A phenylalanine near the end of the chain is the only aromatic residue in the targeted site on ThiS, a sulfur carrier protein from Thermodesulfobacteriota. It sits on one of several strands that mix hydrophobic and charged side chains.

The target's sequence: MQIIVNGREEVLEKSTDILAFLQSKKLEPDAVVVELNGLIIEKKRFSETLLNSRDQVEILRFVGGG

The starting design, an 82-residue minibinder: PKQKAQRILNQLVDMAEAGKITTMAPKALAIMVAKLKEYEGAEVEVVVEAIRGEPSLTDEDKDQLVRTVRILYLLAEHLANQ

Modelled complex:
Amino acid sequence: MQIIVNGREEVLEKSTDILAFLQSKKLEPDAVVVELNGLIIEKKRFSETLLNSRDQVEILRFVGGG
Amino acid sequence: PKQKAQRILNQLVDMAEAGKITTMAPKALAIMVAKLKEYEGAEVEVVVEAIRGEPSLTDEDKDQLVRTVRILYLLAEHLANQ
């Protein structure tokens, strides 16, 4: 299935939740803000939120523990 | 609640200005911060339009900044409703 991440297509070979996706990109859950299809997804919901075909994901990264 | 969201947005802008948001080049970031401060209190679409009209930015940079501005507005509103 294909998703859009930060304006670019990515191919996912299997069903993936947001937490697993962030881990595959070596991104710390505490250091990012995730928007999925226009909605902010809280860190506590990352593992229960599945990515679907044609989802639009935006990831904003912070430094310094912010 | 609208006032709270604006205060939170201002804090997010201060974080961006301090270099705490790392997803873009410093020049593009400075332009975004300047637009957000210039149009403080405006609807997000006003800031988006100002970014799209910036002649010194490539279309790719404009698209990235527009996406980032929209996230900051959404995050501020989300946190204001906590």

Every structure and binding effect here was computed rather than measured. Each design was compared with the baseline, the best one up to that point.

The first design combined L74F, L75A and H78R in the binder's fourth helix. All three original residues touched the target's Ile40, while Leu74 also met its Glu35, Leu75 its Val33 and His78 its Glu42. My guess from the prediction was that the trio greatly weakened binding. No reliable pose emerged, so neither the contacts nor the culprit could be identified.

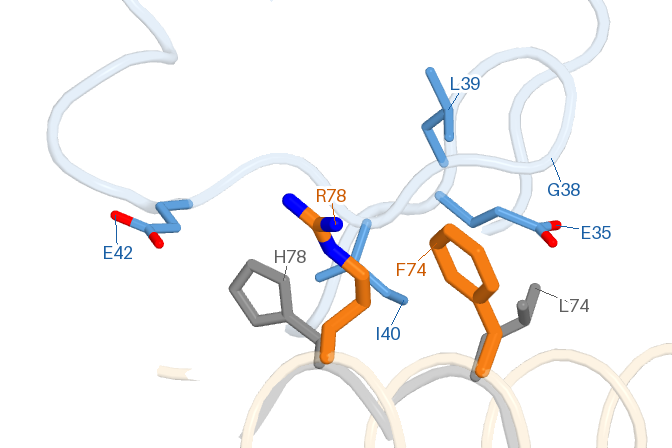
H78R and L74F laid onto the earlier pose near target Glu35, Ile40 and Glu42, with old side chains gray, new ones orange and target residues blue. Dashes in these pictures mark polar contacts in a single prediction; the discussion ignores those that don't recur across predictions.

T23G removed a binder loop side chain that rested against the target's Leu60 and Arg61. It was a predicted gain for binding and became the baseline. Gly23 made no lasting contact, so the contacts did not explain the gain, though glycine may have let the loop settle more comfortably.

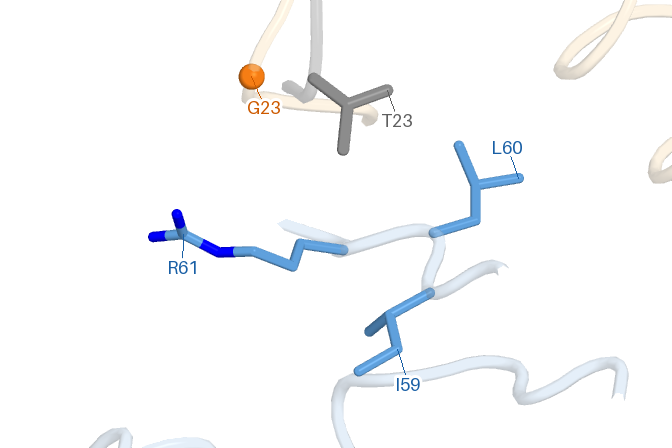
T23G beside target Ile59, Leu60 and Arg61.

I71V shortened a fourth-helix residue lying against the target's Glu35, Glu58 and Leu60. The modelled interaction gained a great deal of strength, and the mutation was kept. Val71 touched the same residues, suggesting that the smaller hydrophobic side chain fitted with less crowding.

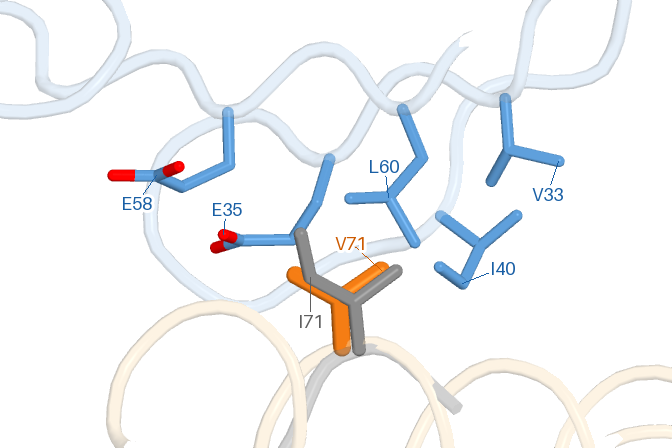
I71V among target Val33, Glu35, Ile40, Glu58 and Leu60.

Next came T22L, L29M and L65V. The binder's loop residue Thr22 made a backbone hydrogen bond with target Arg61 and touched Val63, while Leu29 and Leu65, in the second and fourth helices, had no stable target contact. Predicted affinity increased, and all three were carried forward. Leu22 kept the bond and lay against target Arg61, Phe62 and Val63. That broader contact may have helped, but no design isolated it.

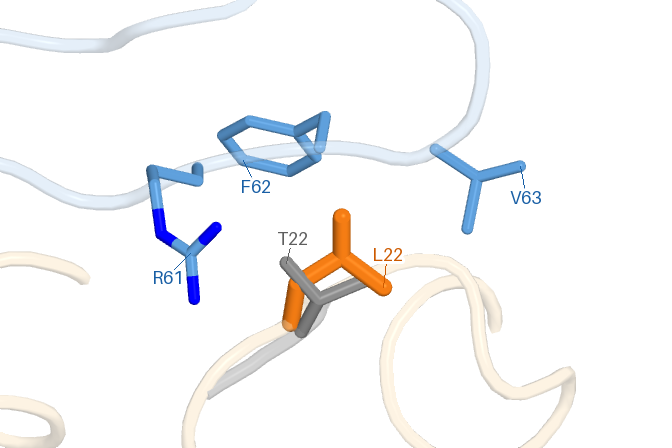
T22L alongside target Arg61, Phe62 and Val63.

K20M changed a binder loop residue whose backbone hydrogen-bonded to that of target Val63. I read the prediction as leaving binding about unchanged, and the baseline stayed. Met20 made the same bond, which does not call for a particular side chain.

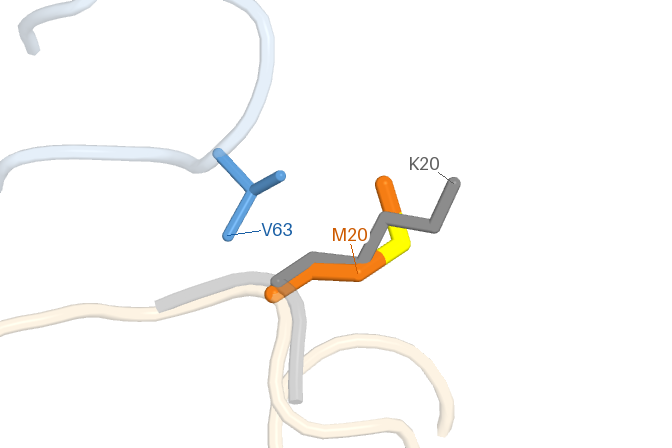
K20M next to target Val63.

H78Y replaced the binder histidine that leaned on target Ile40 and Glu42 and hydrogen-bonded to the latter. It was roughly binding-neutral in the model and was not kept. Tyr78 preserved the Ile40 contact and the hydrogen bond, apparently an adequate substitute, although the binder's Gln82 lost its own bond to Glu42.

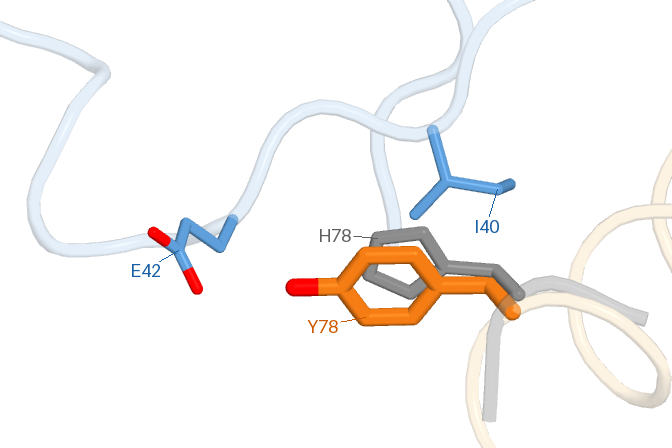
H78Y with target Ile40 and Glu42.

K20L, V71K and L74W arrived together. Lys20 had bonded to the backbone of target Val63, Val71 had touched target Glu35, Glu58 and Leu60, and Leu74 had covered target Glu35, Gly38 and Ile40. The computed interaction lost much of its strength against the baseline, with no dependable pose. A long, charged lysine and a bulky tryptophan may have overfilled the helix's contact face, though their effects could not be separated.

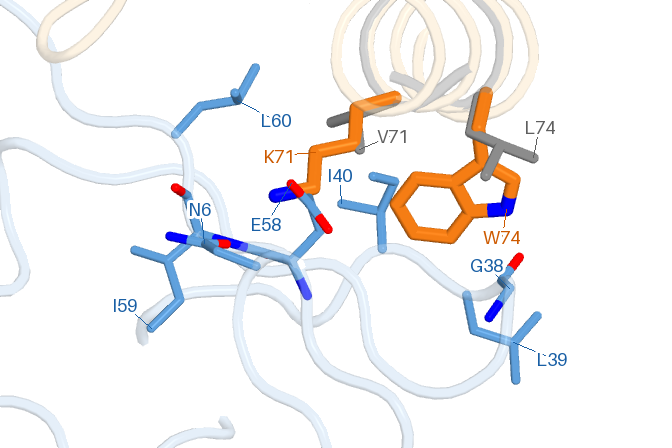
V71K and L74W laid onto the earlier pose near target Gly38, Ile40, Glu58 and Leu60.

V71D changed only the binder valine between target Glu35, Glu58 and Leu60. With this mutation, expected affinity fell steeply, and the binder could not be placed with confidence. An aspartate there would probably repel both glutamates while giving up hydrophobic contact with the leucine.

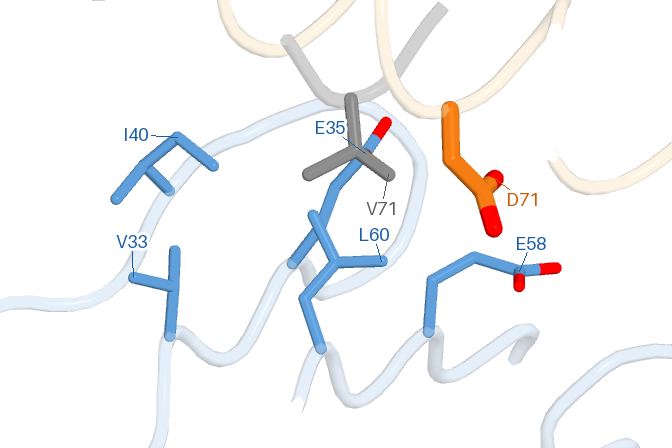
V71D with target Glu35, Glu58 and Leu60.

Another design joined G19M, H78K and Q82R. The binder's loop residue Gly19 only grazed target Val63, while His78 and the terminal Gln82 both hydrogen-bonded to target Glu42. The prediction pointed to much weaker binding. Yet Met19 touched target Phe62 and bonded to the backbone of Gly64, and Lys78 and Arg82 each formed a salt bridge with Glu42. The binder's Arg67 did lose its packing against target Asn6 and Gly7, but the contacts did not clearly explain so large a drop.

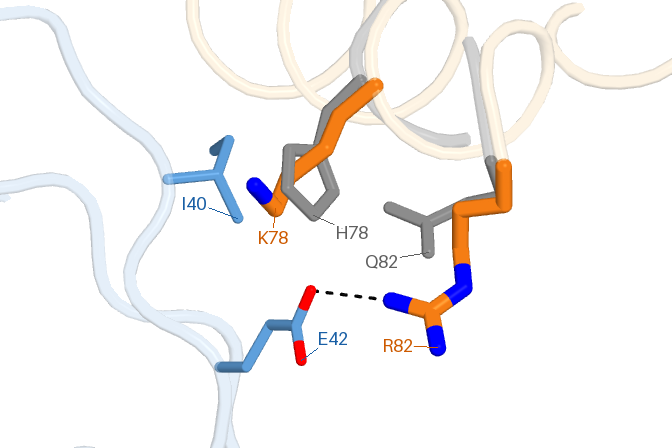
H78K and Q82R near target Ile40 and Glu42.

E60L replaced the fourth-helix glutamate that formed a salt bridge with target Arg8. It came out about neutral for predicted binding, so the baseline held. The new leucine had no persistent target contact, which suggested that the bridge had contributed little.

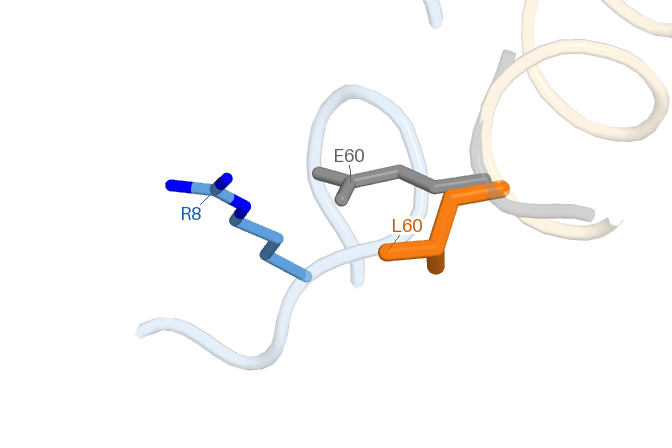
E60L and target Arg8.

R7E and E17D altered first-helix residues with no regular target contact, while L22K, in the same design, replaced the leucine lying along target Arg61, Phe62 and Val63. The modelled interaction kept about the strength of the baseline, which remained in place. Lys22 retained the backbone bond and the packing, and its like charge near Arg61 seemed tolerable in this combination.

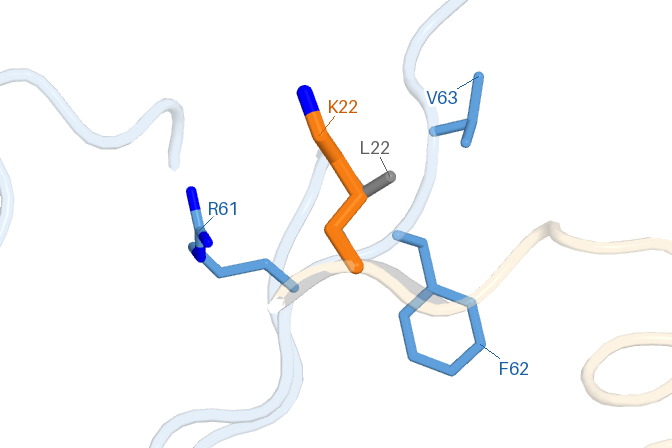
L22K beside target Arg61, Phe62 and Val63.

L22I swapped that same leucine, with its backbone bond to target Arg61, for an isomer. Predicted affinity stayed put, more or less, and leucine was retained. Ile22 kept the bond but no longer touched target Phe62, so that particular contact looked dispensable.

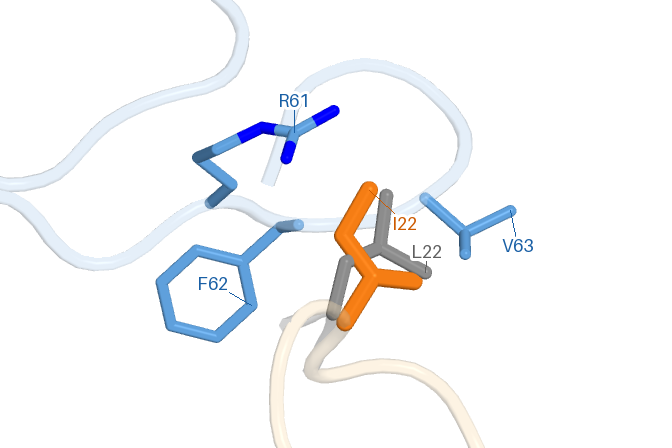
L22I beside target Arg61, Phe62 and Val63.

R67E reversed a charge in the fourth helix. Arg67 had formed a salt bridge with target Glu58, hydrogen-bonded to the backbone of target Asn6 and nestled against the neighbouring Gly7. Going by the prediction, the mutation severely weakened binding, and it left no trustworthy pose. Glutamate cannot ordinarily donate that hydrogen bond and would probably repel Glu58.

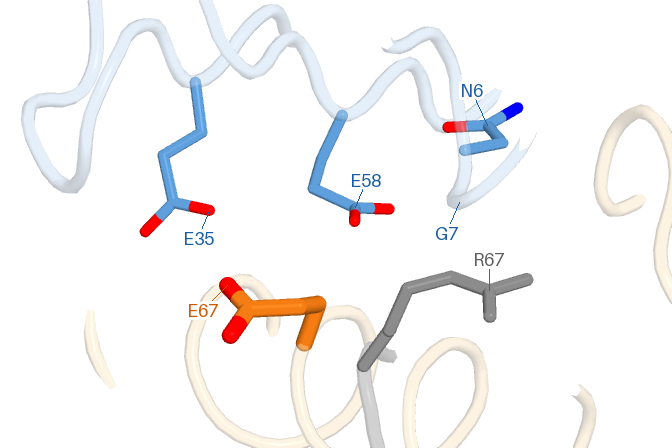
R67E with target Asn6, Gly7, Glu35 and Glu58.

K20L, T68E and L74H were tried as a set. Lys20 had supplied the backbone bond to target Val63, Thr68 in the fourth helix had touched target Leu60, and Leu74 had rested on target Glu35, Gly38 and Ile40. The set was a predicted loss for binding. Leu20 kept the bond and added packing against Val63, Glu68 still reached Leu60, and His74 hydrogen-bonded to Glu35 and touched Ile40 but not Gly38. Greater polarity against hydrophobic target residues may have been the cost, though no single mutation could be blamed.

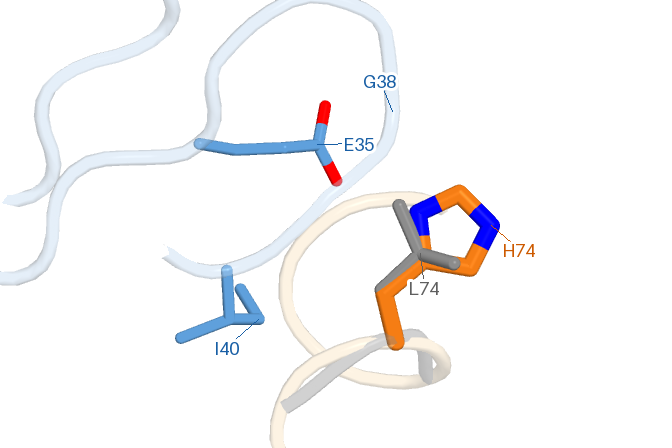
L74H near target Glu35, Gly38 and Ile40.

L22E put an acid in place of the binder leucine that ran along target Arg61, Phe62 and Val63. The computed interaction was about as strong as before, and the mutation was not adopted. Glu22 kept the backbone bond, lost the Phe62 contact and gained a salt bridge with Arg61. The shared backbone bond probably mattered more here than side-chain charge.

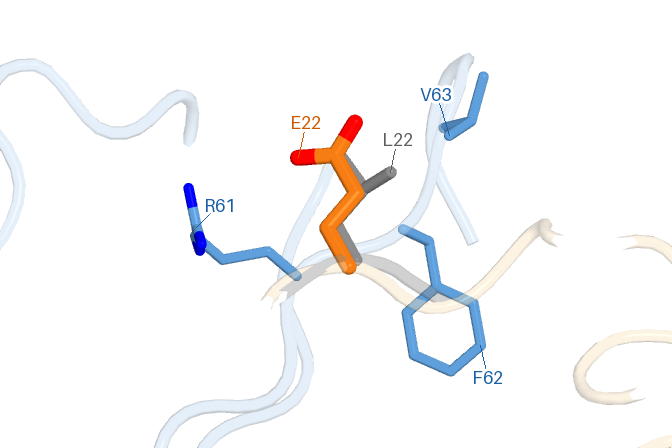
L22E alongside target Arg61, Phe62 and Val63.

E60Q took the charge off the binder glutamate paired with target Arg8. Affinity was expected to stay roughly where it was, and the baseline was unchanged. Gln60 made no sustained contact, again implying that this salt bridge was optional.

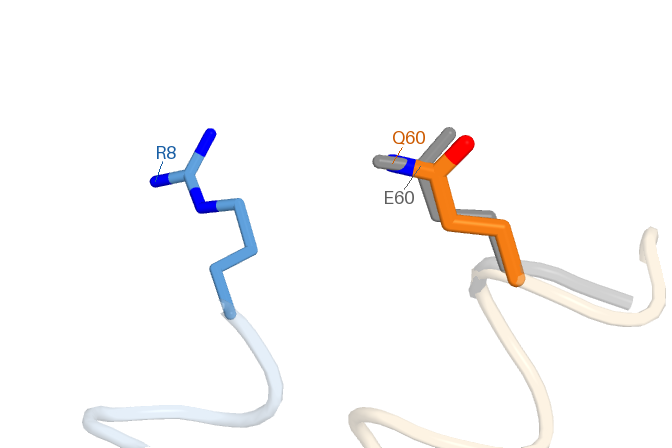
E60Q and target Arg8.

The best design overall carried T22L, T23G, L29M, L65V and I71V. It ranked far above the start in predicted binding and had a confidently modelled interface.

Its sequence: PKQKAQRILNQLVDMAEAGKILGMAPKAMAIMVAKLKEYEGAEVEVVVEAIRGEPSLTDEDKDQVVRTVRVLYLLAEHLANQ

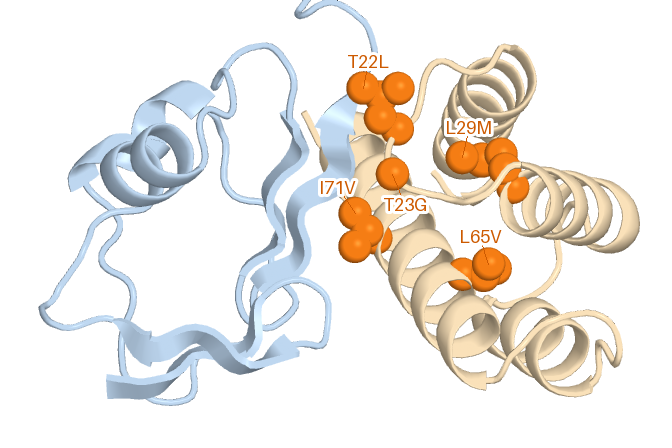
The final complex, with the target pale blue, the binder pale orange and side chains that differ from the start as orange spheres.

The predictions favored a binder that held this target with a loop and a helix. In the loop, positions 20 and 22 made backbone bonds to target Val63 and Arg61 and accepted varied side chains, while glycine was preferred to threonine at 23. The binder's hydrophobic Met15 and Ile21 covered the target's Phe62.

Along the helix, the clearest preferences were for arginine at 67, facing target Glu58 and Asn6, and a small hydrophobic residue at 71, where valine beat isoleucine. Leucines at 74 and 75 appeared to suit the patch around target Ile40, although they were only changed in combinations. Histidine or tyrosine served at 78 opposite target Glu42, and binder position 60 needed no charge. The predictions argued strongly against acids at 67 or 71 and, more tentatively, against bulky or polar replacements at 74 and positive charges at 78.